An antibody Fv against a bacterial DUF2795 protein

The starting design was an antibody Fv whose heavy chain rested against a largely helical surface of a bacterial DUF2795 domain-containing protein. All structures and binding changes described here were predicted by computation, not observed.

Target sequence: MSDELLDQAMLFEVVENQLADNYPKQVTETLMRLRMTGHSREEAIELIACALAPEMIDVIEHQQSFNLDRYAGHLAQLPETPWLTDEE

Starting design: VH: EVQLVESGGGLVQPGGSLRLSCVASGLTFEGYAISWVRQAPGKGLEWVSAIIPDILLIYYSDSVKGRFTISRDSSMNTLYLQMDSLRVEDTAVYFCARSPISARGRVFFIVDPFDYWGQGTLVTVSS VL: QSVVTQPPSVSAAPGQKVTISCSGGSFIGGDNYVSWYQQLPGTAPKLLIYDNNKRPSGIPDRFSGSKSGTSATLDITGLQTGDEADYYCGTGDDSLNSAVFGGGTKLTVL

Structure prediction before any mutation:
Amino acid sequence: MSDELLDQAMLFEVVENQLADNYPKQVTETLMRLRMTGHSREEAIELIACALAPEMIDVIEHQQSFNLDRYAGHLAQLPETPWLTDEE
Amino acid sequence: EVQLVESGGGLVQPGGSLRLSCVASGLTFEGYAISWVRQAPGKGLEWVSAIIPDILLIYYSDSVKGRFTISRDSSMNTLYLQMDSLRVEDTAVYFCARSPISARGRVFFIVDPFDYWGQGTLVTVSS
Amino acid sequence: QSVVTQPPSVSAAPGQKVTISCSGGSFIGGDNYVSWYQQLPGTAPKLLIYDNNKRPSGIPDRFSGSKSGTSATLDITGLQTGDEADYYCGTGDDSLNSAVFGGGTKLTVL
Repeated sequence: MSDELLDQAMLFEVVENQLADNYPKQVTETLMRLRMTGHSREEAIELIACALAPEMIDVIEHQQSFNLDRYAGHLAQLPETPWLTDEE
Repeated sequence: EVQLVESGGGLVQPGGSLRLSCVASGLTFEGYAISWVRQAPGKGLEWVSAIIPDILLIYYSDSVKGRFTISRDSSMNTLYLQMDSLRVEDTAVYFCARSPISARGRVFFIVDPFDYWGQGTLVTVSS
Repeated sequence: QSVVTQPPSVSAAPGQKVTISCSGGSFIGGDNYVSWYQQLPGTAPKLLIYDNNKRPSGIPDRFSGSKSGTSATLDITGLQTGDEADYYCGTGDDSLNSAVFGGGTKLTVL
């Protein structure tokens, strides 16, 4: 249950903060790509949040540094989300 | 030699704006939260705002929400507090302070304990 | 949210013990941890105690903290003139990830 510490409103707010800051730039790039391939802005934000959630959990719960490479790799796979299948 | 250094304080009229900076040296923001905490002259400590810079998770106290904006620079060694619509009651020394991130069950804390503090910068809002 | 209350001042002679209380209903009760900060005149606060009773490296063991019920205390033994400062308790607000500080206690060493 990867969302134990996080709710969806928090995840969406962080995605919006990343977009506003243009960092990491892969978030803006991914939003543009998903919208151009038929997703609404709302759907694209939901998909980006799926990539963000495990990274936020690592920072918050495990006191890890933010893993930009893994986040960017997951963003590039959207709308596929293979990391969310139950592999622990 | 671990330091947090605030700057940008000064005298401003009510309704004005100031931008404070907090610069880290010898200390990492990675994996930590940073808060702004203020202290009015002769008064106690009041928490203002916090950020986890890595992920841009941001919180504000109700007293400043909508008027103050916390942010960071692209190099990740400087944080800012943009203060708009300033009021006389915003007069204070403003500190930046670091805290670990901790989780206890379903709750996480990013504002306790504050293990490093800067020396503060004075903001005076006066007509 | 509850106000966190400290006595406005305490005083004692060098070598004596003082106890500073911190009371705050829901903020002190339950699972919230309490921290204590020393603020020497004209300086920034410094962490003395975290997680109710733990000392960071470099804080002497004559500073100790405890929590019971809706109250927390800071004990300072072997008072020195250099202990003259303002002391604040603090805790996190478990609903909003915000900090709440007590009003502060001025310690005078006579």

Residues are numbered sequentially along each chain. In heavy-chain CDR-H2, Ile55 lay among target Met56, Val59, Ile60 and Phe66, Leu56 made a backbone hydrogen bond to target Asn17, and Leu57 covered target Met10 and Val14. From CDR-H3, Ile101 and Phe108 converged on target Ile60. Heavy-chain Glu30 hydrogen-bonded to target Ser65, and framework Arg72 formed a salt bridge with target Asp21. Each mutant was built on and compared with the best design so far, called the template.

For the heavy-chain Ile101Phe mutant, the predicted interface was weaker. Isoleucine had leaned on target Ile60, whereas the phenyl ring met Val59 instead, apparently a poor exchange.

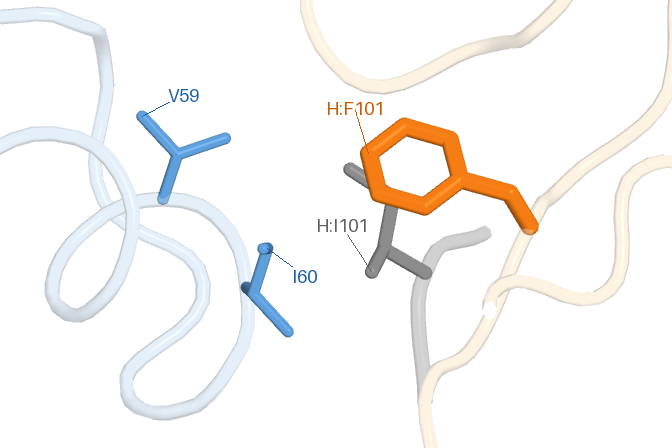
Heavy-chain Ile101Phe beside target Val59 and Ile60, with the old side chain gray, the new one orange and target residues blue. In every panel, a dashed line is a polar contact in that particular model; only those that persist from model to model count as bonds in the text.

Introduced together, heavy-chain Leu57Met and Gly105Trp severely impaired modelled binding. Leu57 had rested on target Met10 and Val14, while Gly105 in CDR-H3 had no lasting partner. The mutant could not be placed reliably, and the loss could not be assigned to either replacement.

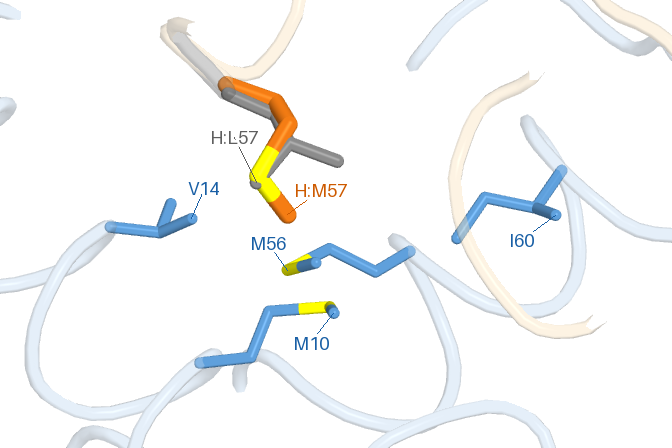
Heavy-chain Leu57Met with target Met10, Val14, Met56 and Ile60.

For heavy-chain Ile55Leu, the model expected binding to fall sharply. Isoleucine had fitted the hydrophobic patch around target Met56 and Phe66, but its isomer gave no dependable binding mode. The position of the side-chain branch therefore seemed to matter beyond hydrophobicity alone.

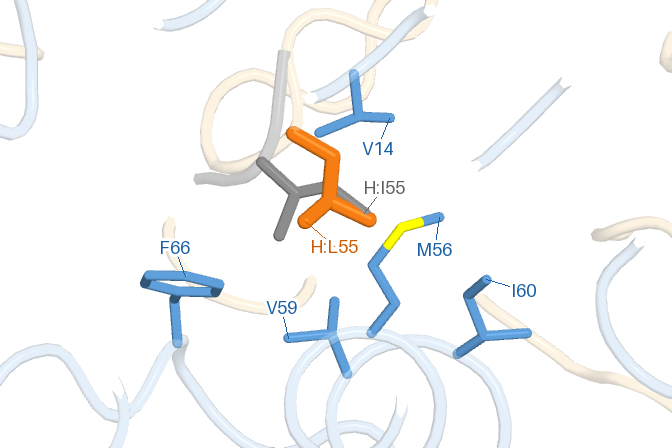
Heavy-chain Ile55Leu among target Val14, Met56, Val59, Ile60 and Phe66.

Heavy-chain Ile101Val weakened predicted binding. Valine still reached target Ile60 but, being a carbon shorter, probably buried less surface. Isoleucine had now outperformed both a larger and a smaller residue.

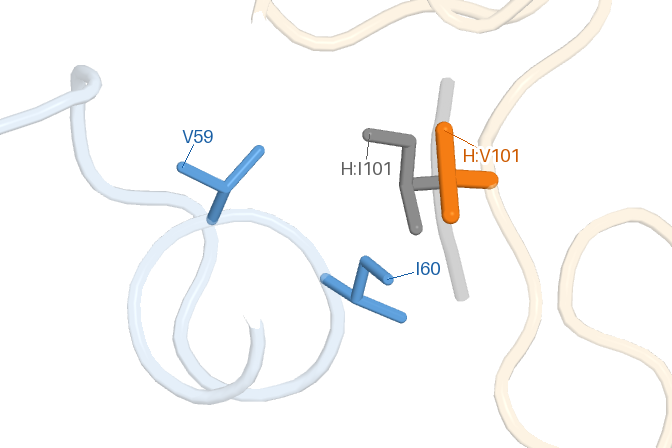
Heavy-chain Ile101Val near target Val59 and Ile60.

Calculations indicated that heavy-chain Ala103Tyr disfavored complex formation. This CDR-H3 alanine had grazed target Leu5, whereas tyrosine found no consistent partner. The ring may have disturbed the loop while offering nothing in return.

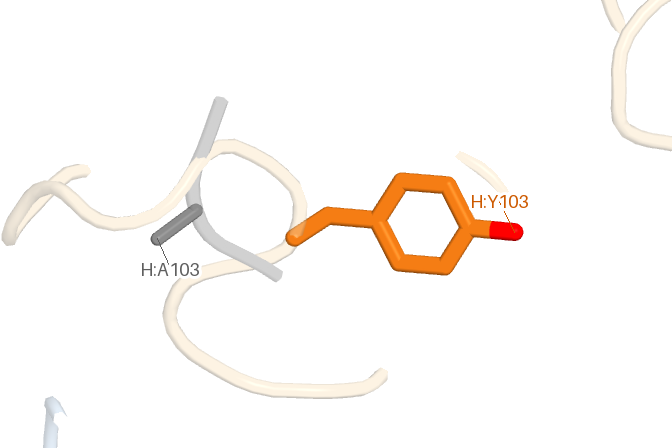
Heavy-chain Ala103Tyr, with the old binder laid onto the new pose and no target residue near enough to draw.

Computationally, the binder carrying heavy-chain Asp54Asn bound far less favorably than the template. The CDR-H2 aspartate had only brushed target Phe66, yet with asparagine the arrangement of the complex became uncertain. That faint contact did not explain the loss, although the negative charge may have mattered.

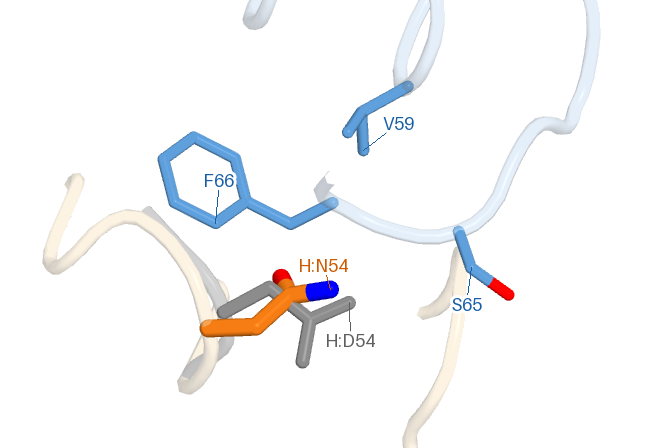
Heavy-chain Asp54Asn with target Val59, Ser65 and Phe66.

For the mutant combining heavy-chain Ile34Met and Ile52Trp, the predicted interface was stronger. In CDR-H2, Ile52 had scarcely reached target Val59 and Ile60, whereas tryptophan settled against Met56 and Val59. Heavy-chain Ile55 gave up target Val59 and Ile60 but gained a backbone hydrogen bond to Gln18, and framework Met76 met target Tyr23. The indole plausibly filled unused space, while position 34 in CDR-H1 had no persistent target contact before or after. Neither replacement was tested alone, and both entered the template.

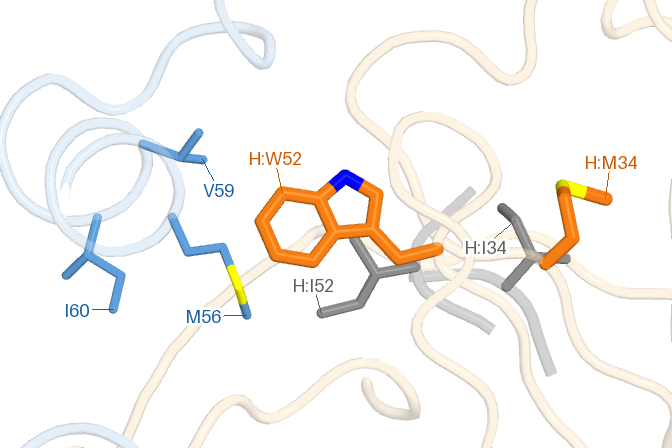
Heavy-chain Ile52Trp and Ile34Met with target Met56, Val59 and Ile60.

Swapped into this template, heavy-chain Leu57Phe greatly impaired computed binding. Leucine had sat on target Met10 and Val14, but no trustworthy placement emerged with phenylalanine. The rigid ring was probably the wrong shape for that helical face.

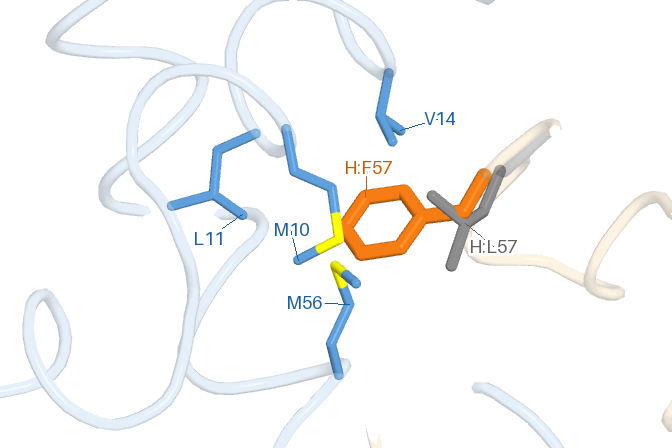
Heavy-chain Leu57Phe laid onto the earlier design's pose, with target Met10, Leu11, Val14 and Met56.

For heavy-chain Ile55Leu, now alongside Trp52, the model again expected a steep fall in binding. Isoleucine had engaged target Met56 and Phe66 and bonded through its backbone to Gln18, whereas leucine left the complex poorly defined. The preference had survived the change in surroundings.

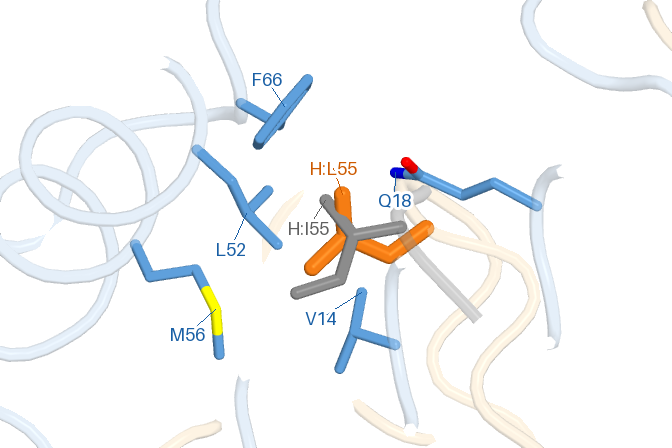
Heavy-chain Ile55Leu with target Val14, Gln18, Leu52, Met56 and Phe66.

Heavy-chain Tyr59Phe strengthened predicted binding and was carried forward. Both rings at this CDR-H2 position merely skimmed target Met10, so the contacts offered no clear explanation. Removing the hydroxyl may have suited the nonpolar neighborhood.

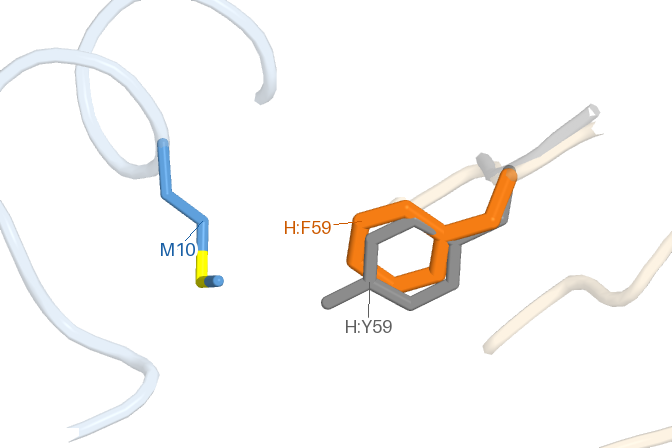
Heavy-chain Tyr59Phe beside target Met10.

Calculations indicated that heavy-chain Ile58Val strongly disfavored association. The CDR-H2 isoleucine had lightly touched target Glu13 and Asn17, and valine kept only the touch on Glu13. So small a difference hardly accounted for the penalty, which might instead reflect a role in supporting the loop.

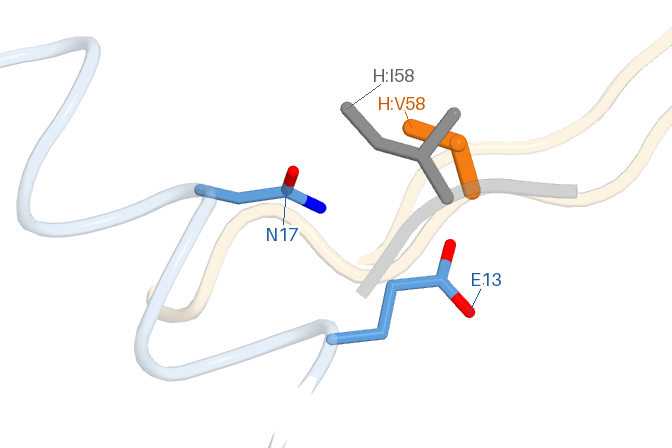
Heavy-chain Ile58Val near target Glu13 and Asn17.

Computationally, the binder carrying heavy-chain Asp54Tyr and Ile55His bound much less favorably than the template. Both original residues had lain against target Phe66, with Ile55 also contacting target Val14, Gln18 and Met56. The mutant adopted no convincing orientation. Added bulk, lost charge or a polar ring in a hydrophobic site could each have contributed.

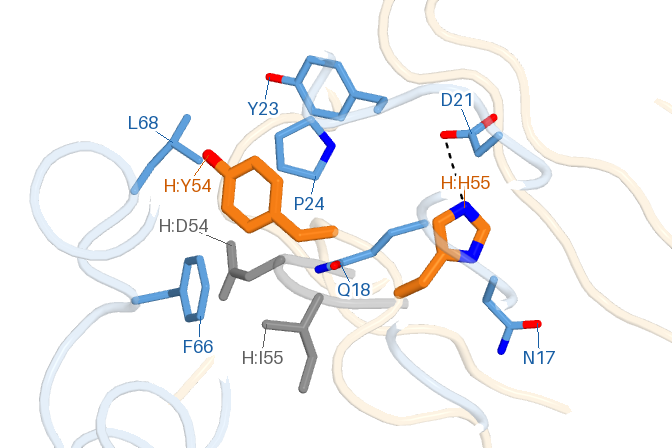
Heavy-chain Asp54Tyr and Ile55His with target residues including Asn17, Gln18, Asp21 and Phe66.

For the heavy-chain Leu56Met mutant, the modelled interface was weaker. The backbone hydrogen bond to target Asn17 persisted, as did packing against Asn17 and Asp21, leaving the cause unclear. The more flexible methionine may have cost more to immobilize.

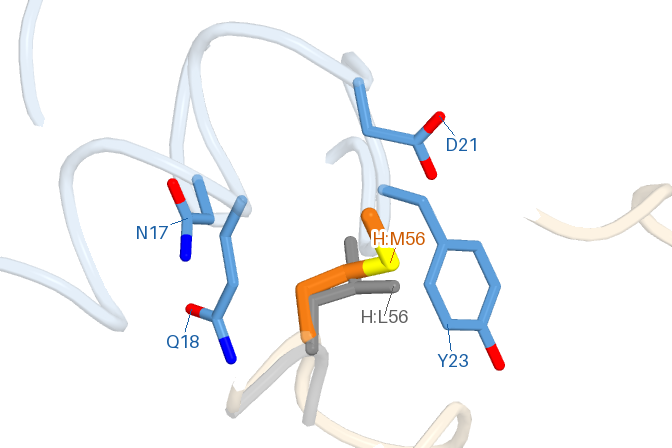
Heavy-chain Leu56Met with target Asn17, Gln18, Asp21 and Tyr23.

Placed in the template together, heavy-chain Phe59Met and Phe109Tyr made little difference to predicted binding and were not retained. Position 59 lost its glancing contact with target Met10, and position 109 in CDR-H3 had no regular partner in either form. Both seemed peripheral, though opposing effects could have cancelled.

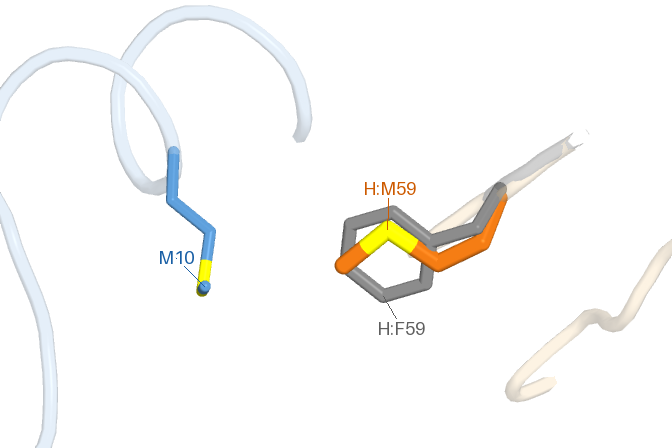
Heavy-chain Phe59Met beside target Met10.

For heavy-chain Asp54Glu, the model expected binding to rise. Glutamate preserved the packing against target Phe66 and added a hydrogen bond to that residue's backbone. The extra methylene presumably brought the acidic group within reach. This mutant became the template.

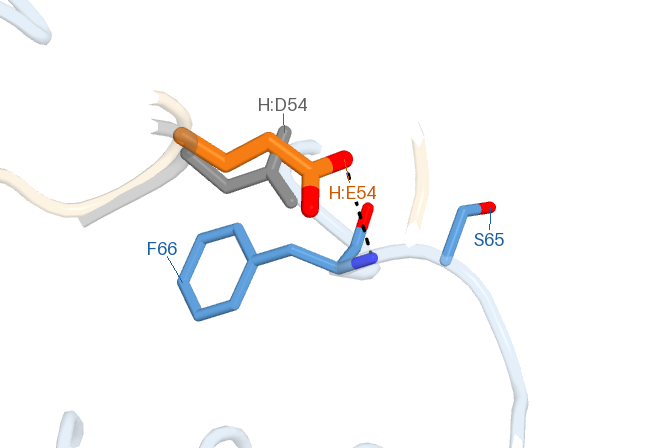
Heavy-chain Asp54Glu with target Ser65 and Phe66.

Heavy-chain Ile55Val left computed binding essentially unchanged, and isoleucine stayed. Valine maintained the contacts with target Val14, Met56 and Phe66 and the backbone hydrogen bond to Gln18. Like isoleucine, and unlike leucine, it branches at the beta carbon, suggesting that this was the shape the site recognized.

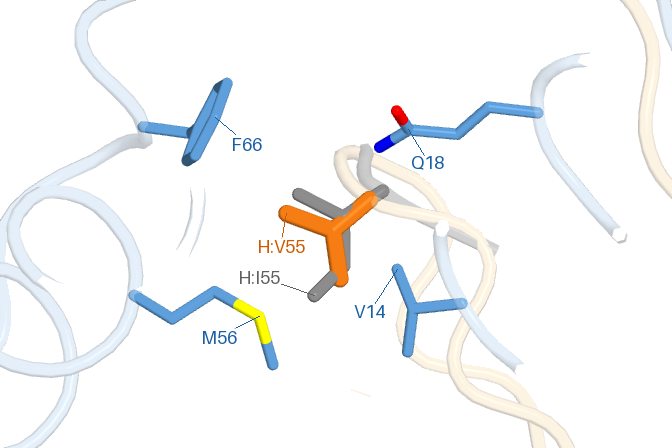
Heavy-chain Ile55Val among target Val14, Gln18, Met56 and Phe66.

The best design overall carried heavy-chain Ile34Met, Ile52Trp, Asp54Glu and Tyr59Phe, with the light-chain sequence unaltered. It was predicted to bind far better than the starting design, and its interface was modelled with confidence.

Final design: VH: EVQLVESGGGLVQPGGSLRLSCVASGLTFEGYAMSWVRQAPGKGLEWVSAIWPEILLIFYSDSVKGRFTISRDSSMNTLYLQMDSLRVEDTAVYFCARSPISARGRVFFIVDPFDYWGQGTLVTVSS VL: QSVVTQPPSVSAAPGQKVTISCSGGSFIGGDNYVSWYQQLPGTAPKLLIYDNNKRPSGIPDRFSGSKSGTSATLDITGLQTGDEADYYCGTGDDSLNSAVFGGGTKLTVL

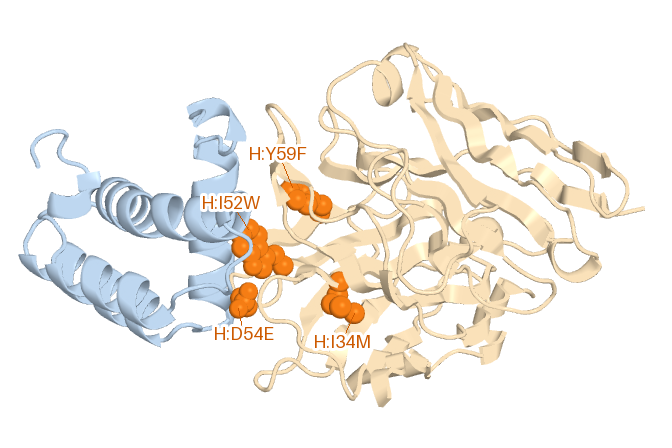
The final complex, with the target pale blue, the binder pale orange and the side chains that differ from the start as orange spheres.

Taken together, the predictions favored a closely fitted hydrophobic interface centered on heavy-chain CDR-H2. They called for a beta-branched isoleucine or valine at position 55 against target Val14, Met56 and Phe66, leucine at 56 against target Asn17 and Asp21, and leucine at 57 over target Met10 and Val14. Heavy-chain Trp52, favored in company with Met34, covered target Met56, Val59 and Ile60. In CDR-H3, isoleucine was preferred at 101 beside target Ile60, while Phe108, never varied, spanned target Leu5, Leu6, Met10 and Ile60.

Polar contacts completed the modelled site: heavy-chain Glu54 bonded to the backbone of target Phe66, heavy-chain Arg72 paired with target Asp21, and the binder's backbone bonded to target Asn17, Gln18 and Gln63. At the rim, the predictions preferred heavy-chain isoleucine to valine at 58 and phenylalanine to tyrosine at 59. They argued against aromatic rings at heavy-chain positions 57, 101 and 103, and against the seemingly mild choices of asparagine at 54, leucine at 55, methionine at 56 and valine at 101.